Shaping a nanobody against ribosomal protein bL21

An exposed stretch of protein backbone flanked by acidic side chains is an awkward thing to bind. Its polar groups are already well served by water, so a binder must replace the hydrogen bonds it displaces while making use of whatever nonpolar surface lies nearby. This is the problem at our site on large ribosomal subunit protein bL21 from Thiobacillus denitrificans.

The target sequence: MYAVIKTGGKQYRVSAGDKLKIEKLEAEVGSEITFDQVLMVGDGADIKMGAPLLRGATVSATVLNQARGDKIKIFKMRRRKHYRKSQGHRQYFTEVQIGGITA

The starting nanobody (VHH), 122 residues long: EVQLVESGGGLVQPGRSLTLSCAASGFTSDYYVMGWYRQAPGKQRELVAAIGYFATLYADSVKGRFTISRDNAKNSIYLQMNSLRPEDTALYYCALSKAGYVTAKKDSYDYWGQGTQVTVSS

Predicted starting complex, target first:
């Protein structure tokens, strides 16, 4: 059984027990949280679709980690054209473990 | 400037019912969570109930007696309190979180009302 949730402006396909990295949330590590912006739930051939949200569907999760992701190189070209400067940027993310899906 | 205005508190006898209201204004958001916390004299502020779009969360001490509900058109939440007990006596605070999830963690709530007093005594 899986669900598609919306959080942080992004969608994630999740199943119970999954560990995944999502857009940063301001929750403490160890917190139990509930997502109620569920777009769909699938269980084999049985699919429940929202319009756009599936009413009454929830996904529970526990926050495992608050961390920075891999560096993303960003090239800045200065208008003075004497040099190119590259900078590394890191993206913040929240790692969660999916508890259960209720549909 | 987010404002939360509670109402509906008062003095009631044990076993009776009371409904609290909280109206929110001064913000725009696609998603927000609202809830009720309470604080009795000499105690820490504790969660009573919280509500997102659909998900609800209740403290164990109020399950089956209290019901949280939400009117999105009025940006308001309500707390129906049935079978009131003296231990429910407290200052009840409305709280609002812009987080994208429902949680009992007080630190997730960014805005707080002034509180409305509920007193349950014979």
């Amino acid at each position: 059984m899986y669900a598609v949730i919306k959080t942080g402006g992004k969608q994630y396909r999740v199943s119970a027990g999954d560990k995944l990295k999502i857009e940063k949330l301001e929750a403490e590590v160890g917190s139990e949280i509930t997502f109620d912006q569920v777009l769909m739930v699938g269980d084999g051939a049985d699919i429940k679709m929202g319009a756009p949200l599936l009413r009454g569907a929830t996904v529970s999760a526990t926050v495992l980690n608050q961390a920075r992701g891999d560096k993303i190189k960003i090239f800045k070209m200065r208008r003075r054209k004497h040099y190119r400067k590259s900078q590394g940027h890191r993206q913040y993310f929240t790692e969660v473990q999916i508890g259960g899906i209720t549909a | 400037e987010v404002q939360l205005v509670e109402s509906g508190g008062g003095l009631v006898q044990p076993g009776r019912s009371l409904t609290l209201s909280c109206a929110a204004s001064g913000f725009t958001s696609d998603y927000y969570v609202m809830g009720w916390y309470r604080q009795a004299p000499g105690k820490q502020r504790e969660l009573v109930a919280a509500i997102g779009y659909f998900a609800t969360l209740y403290a164990d001490s109020v399950k089956g007696r209290f019901t949280i509900s939400r009117d999105n058109a009025k940006n308001s939440i309500y707390l129906q309190m049935n079978s009131l007990r003296p231990e429910d006596t407290a200052l009840y605070y409305c709280a609002l979180s812009k987080a994208g999830y429902v949680t009992a963690k007080k630190d997730s709530y960014d805005y707080w009302g002034q509180g409305t007093q509920v007193t349950v005594s014979s």

Every structure and verdict here comes from computed predictions, with no affinity measured. Numbering is sequential along each chain and follows no antibody scheme.

At the start, binder Y31 in CDR1 and the backbone of Y53, F54 and A55 in CDR2 hydrogen-bond to target D36. In CDR3, binder V102 pairs backbone to backbone with target T34, and Y101 rests against target L25, A27, I33 and F35. Each round makes one or more swaps in the template, meaning the best binder so far.

With Y101T, the binder is predicted to hold the target less firmly. The tyrosine covers a nonpolar patch and hydrogen-bonds to the backbone of target A27. Threonine is probably too short to do the same, although the variant cannot be placed reliably on the target.

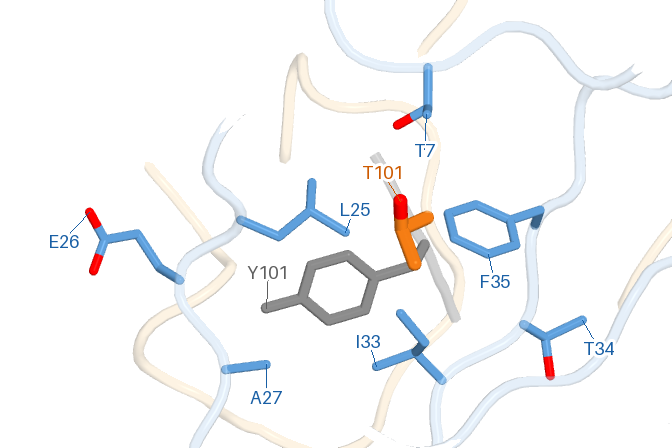
Y101T beside target L25, A27, I33 and F35, with the old side chain gray, the new one orange and target residues blue. Here and below, any dashes link polar atoms that lie close in one sampled model; the text follows the consensus of the predictions, so the two can differ.

With Y31S+F54M+G100Q installed, the nanobody is expected to prove an inferior binder. In the template, Y31 contacts target D36 and Q37, F54 leans on target R55 and G56, and G100 grazes target F35 and Q37. With three simultaneous changes and no dependable structure, the loss cannot be assigned to one swap.

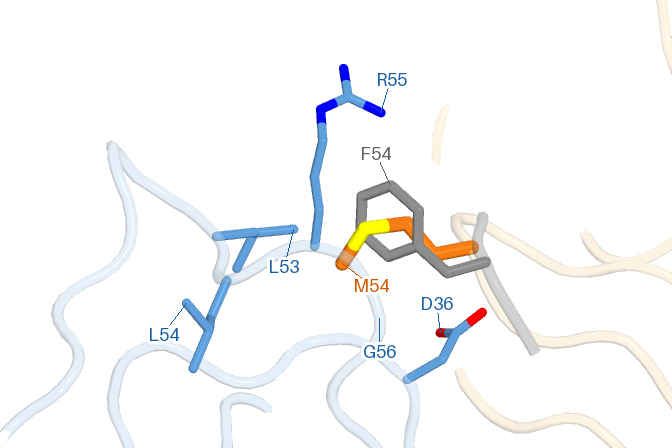
F54M near target D36, R55 and G56.

Modeling suggests that, upon V102N, the binder loses affinity for the target. Valine bonds to target T34 through its backbone, which asparagine could in principle also do. Valine's preference for an extended strand may help present that backbone, but the variant's placement is too uncertain to tell.

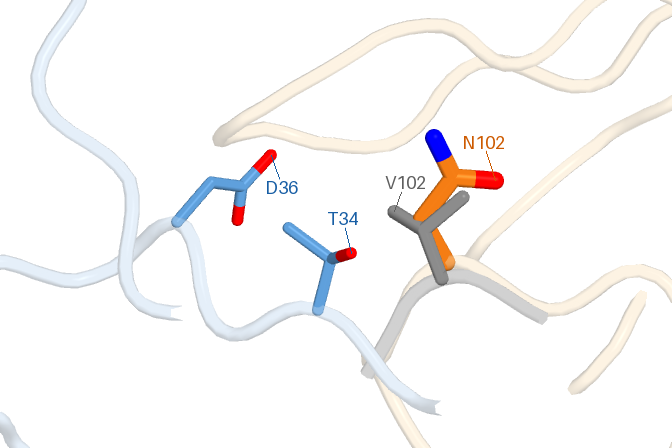
V102N laid onto the template's pose, with target T34 and D36.

Under F54S+L57R, predicted affinity goes up sharply. Serine keeps the backbone bond to target D36 and trades the ring's contact with target R55 for a hydrogen bond to the backbone of target G56. Binder R57 reaches the backbone of target E32, where leucine had no lasting contact.

The neighbors adjust too. Binder Y31 leaves target D36 and Q37 for target L53, binder Y53 settles against target R55, and binder G100 pairs its backbone with that of target D36. The added backbone recognition plausibly explains the gain, though neither swap is isolated. Both enter the template.

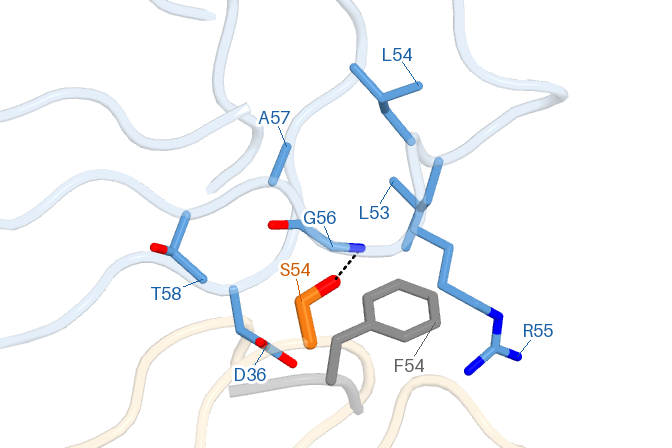
F54S among target D36, R55, G56 and A57.

The modeled complex suggests that Y53S+G100S, versus the new template, greatly loosens binding. S53 makes extra hydrogen bonds to target D36 but gives up the ring's packing on target L53 and R55. S100 bonds to target T7 and loses the backbone pairing with target D36. The new polar contacts apparently do not repay what is lost.

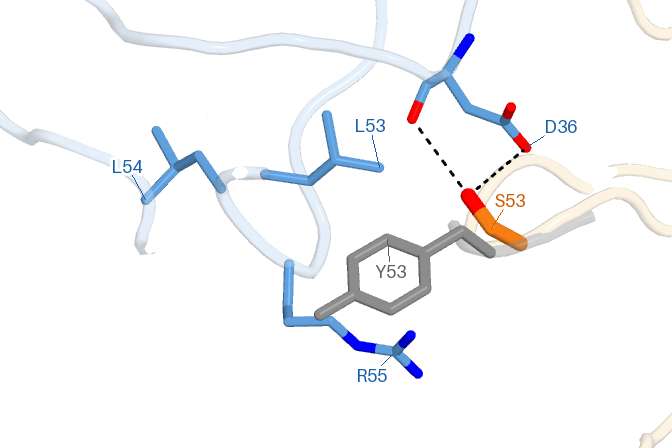
Y53S beside target D36, L53 and R55.

With V102T+T103R, the binder is predicted to hold the target far less firmly. Template V102 pairs with target T34, while T103 only brushes target E26, A27, E32 and I33. Arginine might seem suited to those acids, but no trustworthy pose emerges. Either its bulk or the added polarity at 102 could be responsible.

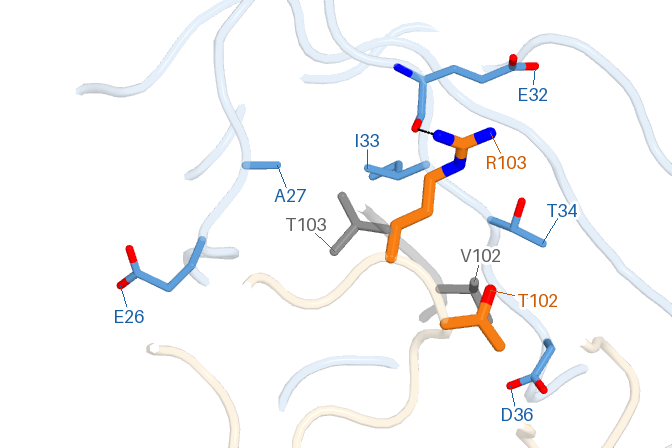
V102T+T103R near target E26, E32, I33 and T34.

With G52P+G100D installed, the nanobody is expected to be a much poorer binder. Both glycines sit by target D36, with G100 bonded to its backbone. Proline restricts the loop and aspartate brings negative charge toward an acid, so either could do harm, though there is no reliable complex to check.

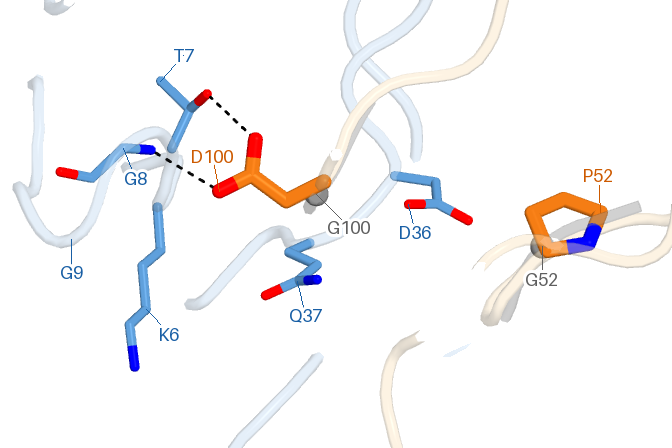
G52P+G100D with target T7, D36 and Q37.

Modeling suggests that, upon V102L+T103I+D107S, the binder loses a great deal of affinity. L102 keeps the backbone bond to target T34, and I103 gains packing on target A27 and I33. However, S107 drops the contact with target E26, and binder K105 comes away from target E26 and A27. These mixed changes do not clearly explain so large a loss.

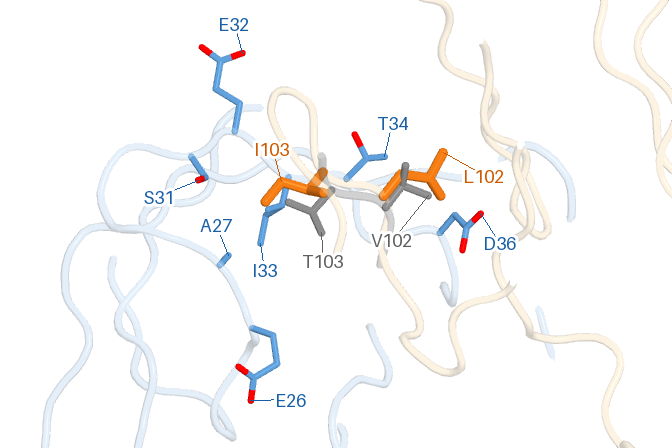
V102L+T103I beside target A27, I33 and T34.

Under G100S alone, computed affinity goes down. Serine again exchanges the backbone pairing with target D36 for a bond to target T7, suggesting that glycine allows a closer approach or a more suitable backbone shape. The loss is smaller than with Y53S+G100S, so removing Y53 appears to add a cost in that pair.

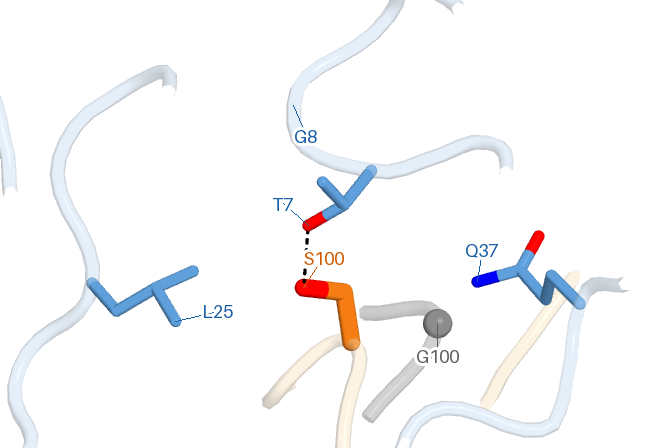
G100S near target T7, G8 and Q37.

The modeled complex suggests that K105S, versus the template, tightens binding. This CDR3 lysine lies against target E26 and A27, whereas serine scarcely reaches them. The contacts do not explain the gain, though confining a long, flexible lysine may cost more than it returns. S105 is carried forward.

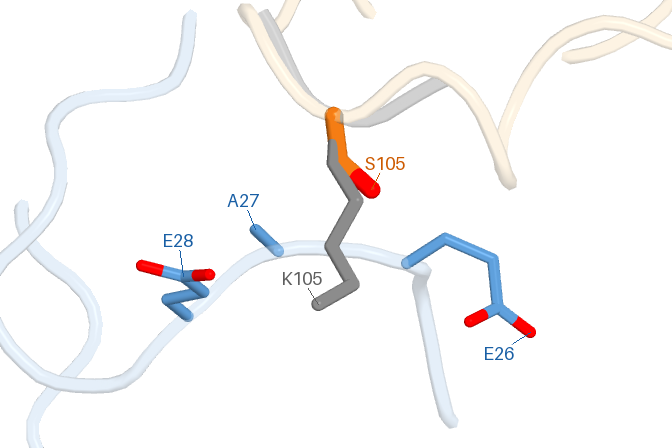
K105S beside target E26, A27 and E28.

With S54Y+D107Y, the binder is predicted to grip the target much less firmly. Y54 packs against target D36, R55 and G56 but forfeits the bonds that serine now makes to the backbone of target G56 and A57. Position 107 shifts from target E26 to E28. Losing the small hydroxyl at 54 is a plausible cause, although the second swap may contribute.

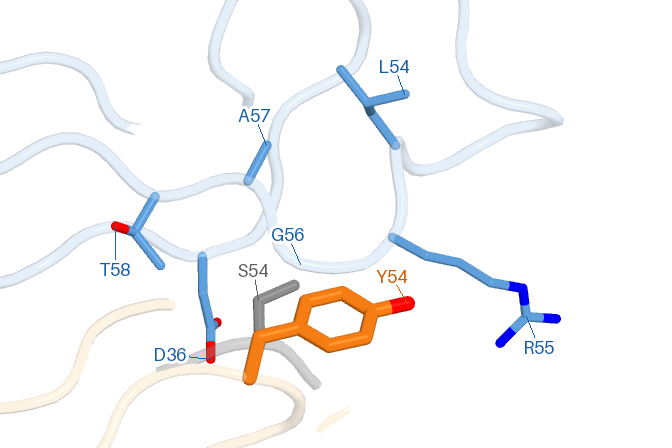
S54Y among target D36, R55, G56 and A57.

With S29F+V33I+V102I installed, the nanobody is expected to prove a superior binder. In CDR1, position 29 still has no steady contact, and 33 still only grazes target D36. I102 preserves the pairing with target T34 and, like valine, is nonpolar and branched at its beta carbon. Binder Y31 regains its hydrogen bond to target D36 and its packing on target D36 and Q37, so the benefit may be indirect. All three swaps join the template and share the credit.

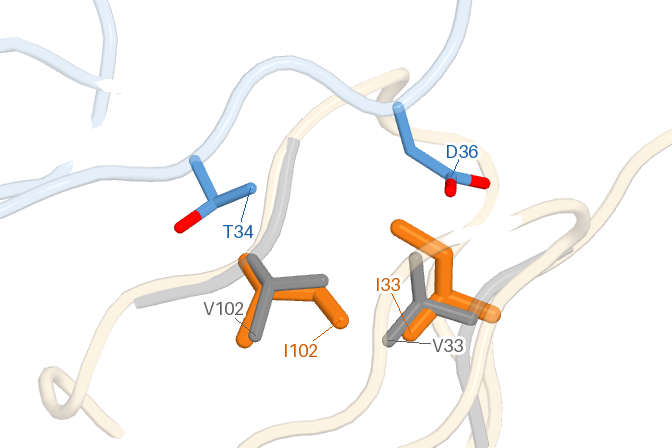
V33I+V102I with target T34 and D36.

Modeling suggests that, upon D107R+S108A, the binder retains about the same affinity. Arginine removes the like-charge encounter with target E26 and still rests against it, but forms no salt bridge. Position 108 remains peripheral, and binder T103 loses its packing on target A27. Any electrostatic relief seems small or offset, and the template stays unchanged.

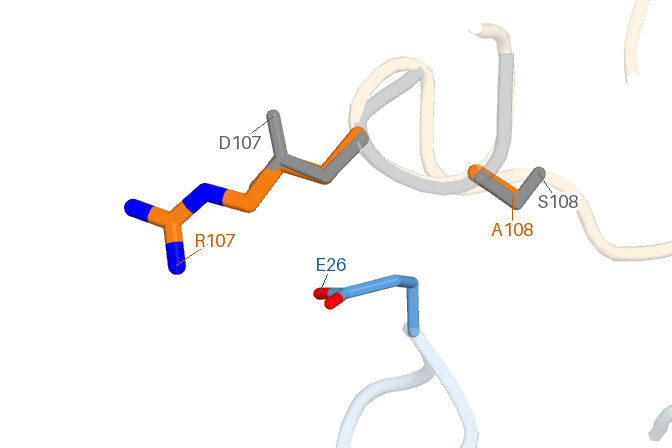
D107R+S108A beside target E26.

Under Y31F+G52M, predicted affinity falls steeply. Phenylalanine lacks the hydroxyl that Y31 can offer target D36, and methionine adds bulk where glycine lies close to the same residue. Either could disturb this polar cluster, but the variant has no convincing bound arrangement to show how.

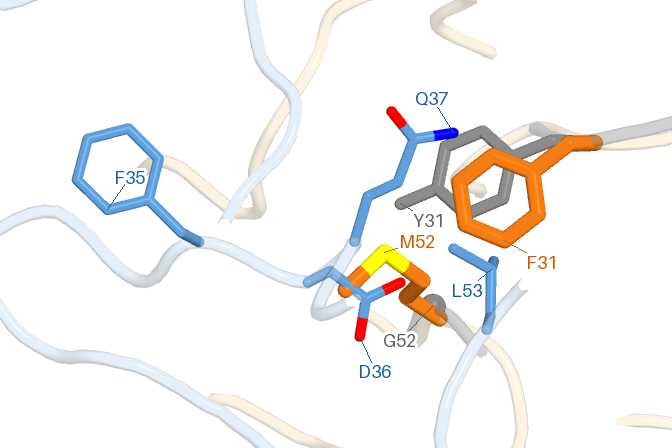
Y31F+G52M laid onto the template's pose, with target D36, Q37 and L53.

The modeled complex suggests that G52A+D107L loosens binding substantially. A52 still only skims target D36, and L107 loses touch with target E26. Binder T103 and A104 gain bonds to the backbone of target E32, while binder R57 loses its own and G100 no longer pairs with target D36. This rearrangement may be the cost, though either swap could trigger it.

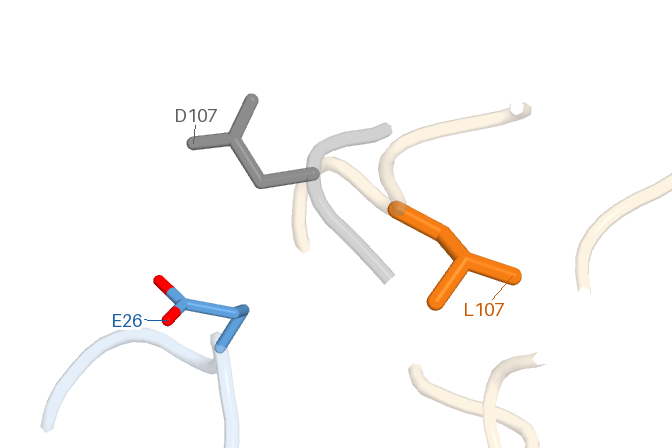
D107L beside target E26.

With Y53S+D107R, the binder is predicted to hold the target about as firmly. S53 keeps its backbone bond to target D36 but loses the contacts with target L53 and R55. This time R107 forms a salt bridge with target E26, which may compensate. The ring is therefore dispensable in this combination, but neither swap is kept.

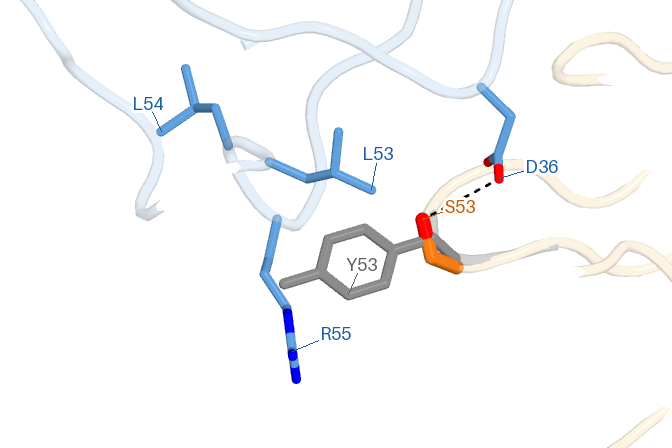
Y53S with target D36, L53 and R55.

With S54G+D107N installed, the nanobody is expected to be a far weaker binder. Glycine preserves the backbone bond to target D36 but loses serine's hydrogen bond and packing at target G56, while N107 hardly meets target E26. Smallness alone may not suffice at 54, although the paired swap prevents a firm conclusion.

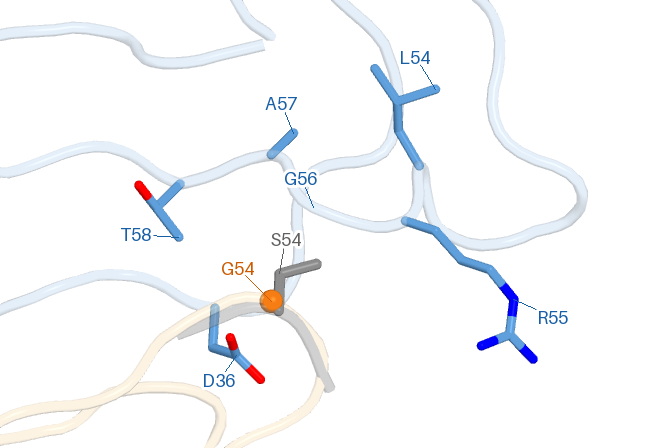
S54G near target D36, G56 and A57.

Modeling suggests that, upon S54I+Y101T+I102E, the binder loses much of its affinity. These swaps remove the hydroxyl facing target G56, take away the ring on target L25 and F35, and put a charge on the residue paired with target T34. Each is a plausible liability, and no credible pose is available to separate them.

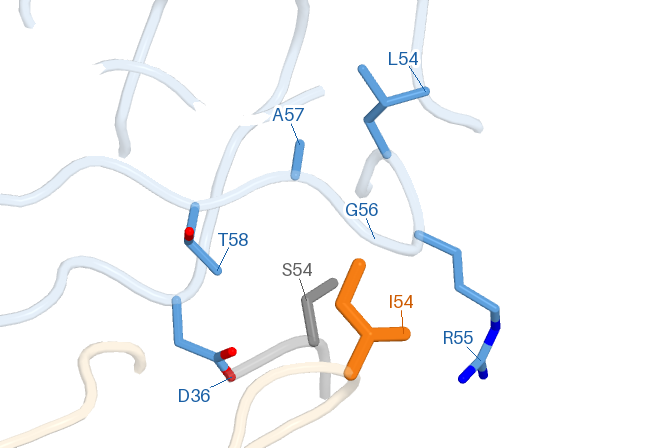
S54I laid onto the template's pose, with target D36, R55 and G56.

The best design overall carries S29F+V33I+F54S+L57R+V102I+K105S. Its interface is confidently modeled, and it is predicted to bind far better than the starting nanobody.

Its sequence: EVQLVESGGGLVQPGRSLTLSCAASGFTFDYYIMGWYRQAPGKQRELVAAIGYSATRYADSVKGRFTISRDNAKNSIYLQMNSLRPEDTALYYCALSKAGYITASKDSYDYWGQGTQVTVSS

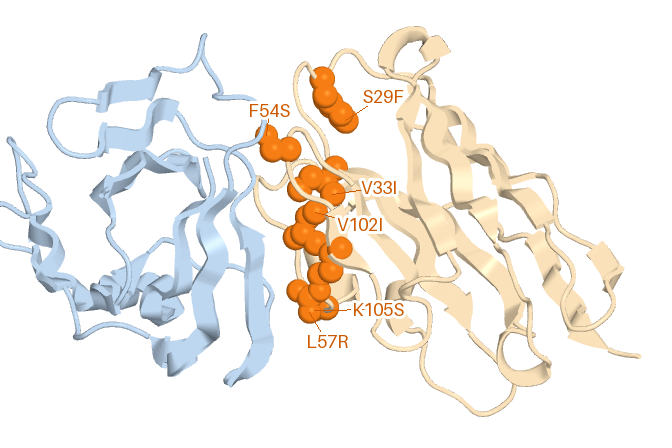
The whole final complex, with the target pale blue, the binder pale orange and side chains that differ from the start as orange spheres.

The predictions favor a binder that surrounds target D36 with hydrogen bonds and engages the nearby target backbone. Binder Y31 and the backbone of positions 53 to 55 converge on that aspartate. Serine at 54 reaches the backbone of target G56, and arginine at 57 reaches that of target E32. Tyrosine at 53 adds packing on target L53 and R55, though its value depends on context.

In CDR3, they favor glycine at 100 for backbone pairing with target D36, tyrosine at 101 to cover target L25 and F35, and a nonpolar, beta-branched isoleucine or valine at 102 opposite target T34. Serine is preferred to lysine at 105.

The clearest things to avoid are a side chain at 100, a short replacement for Y101 and a polar residue at 102. Replacing G52, S54, Y31 or T103 also looks unfavorable, though that evidence comes only from combined swaps. At 107, aspartate and arginine both keep contact with target E26, and reversing the charge brings no net predicted gain in the combinations tried. Acidic as this site is, the models seem to reward a close backbone fit more than added positive charge.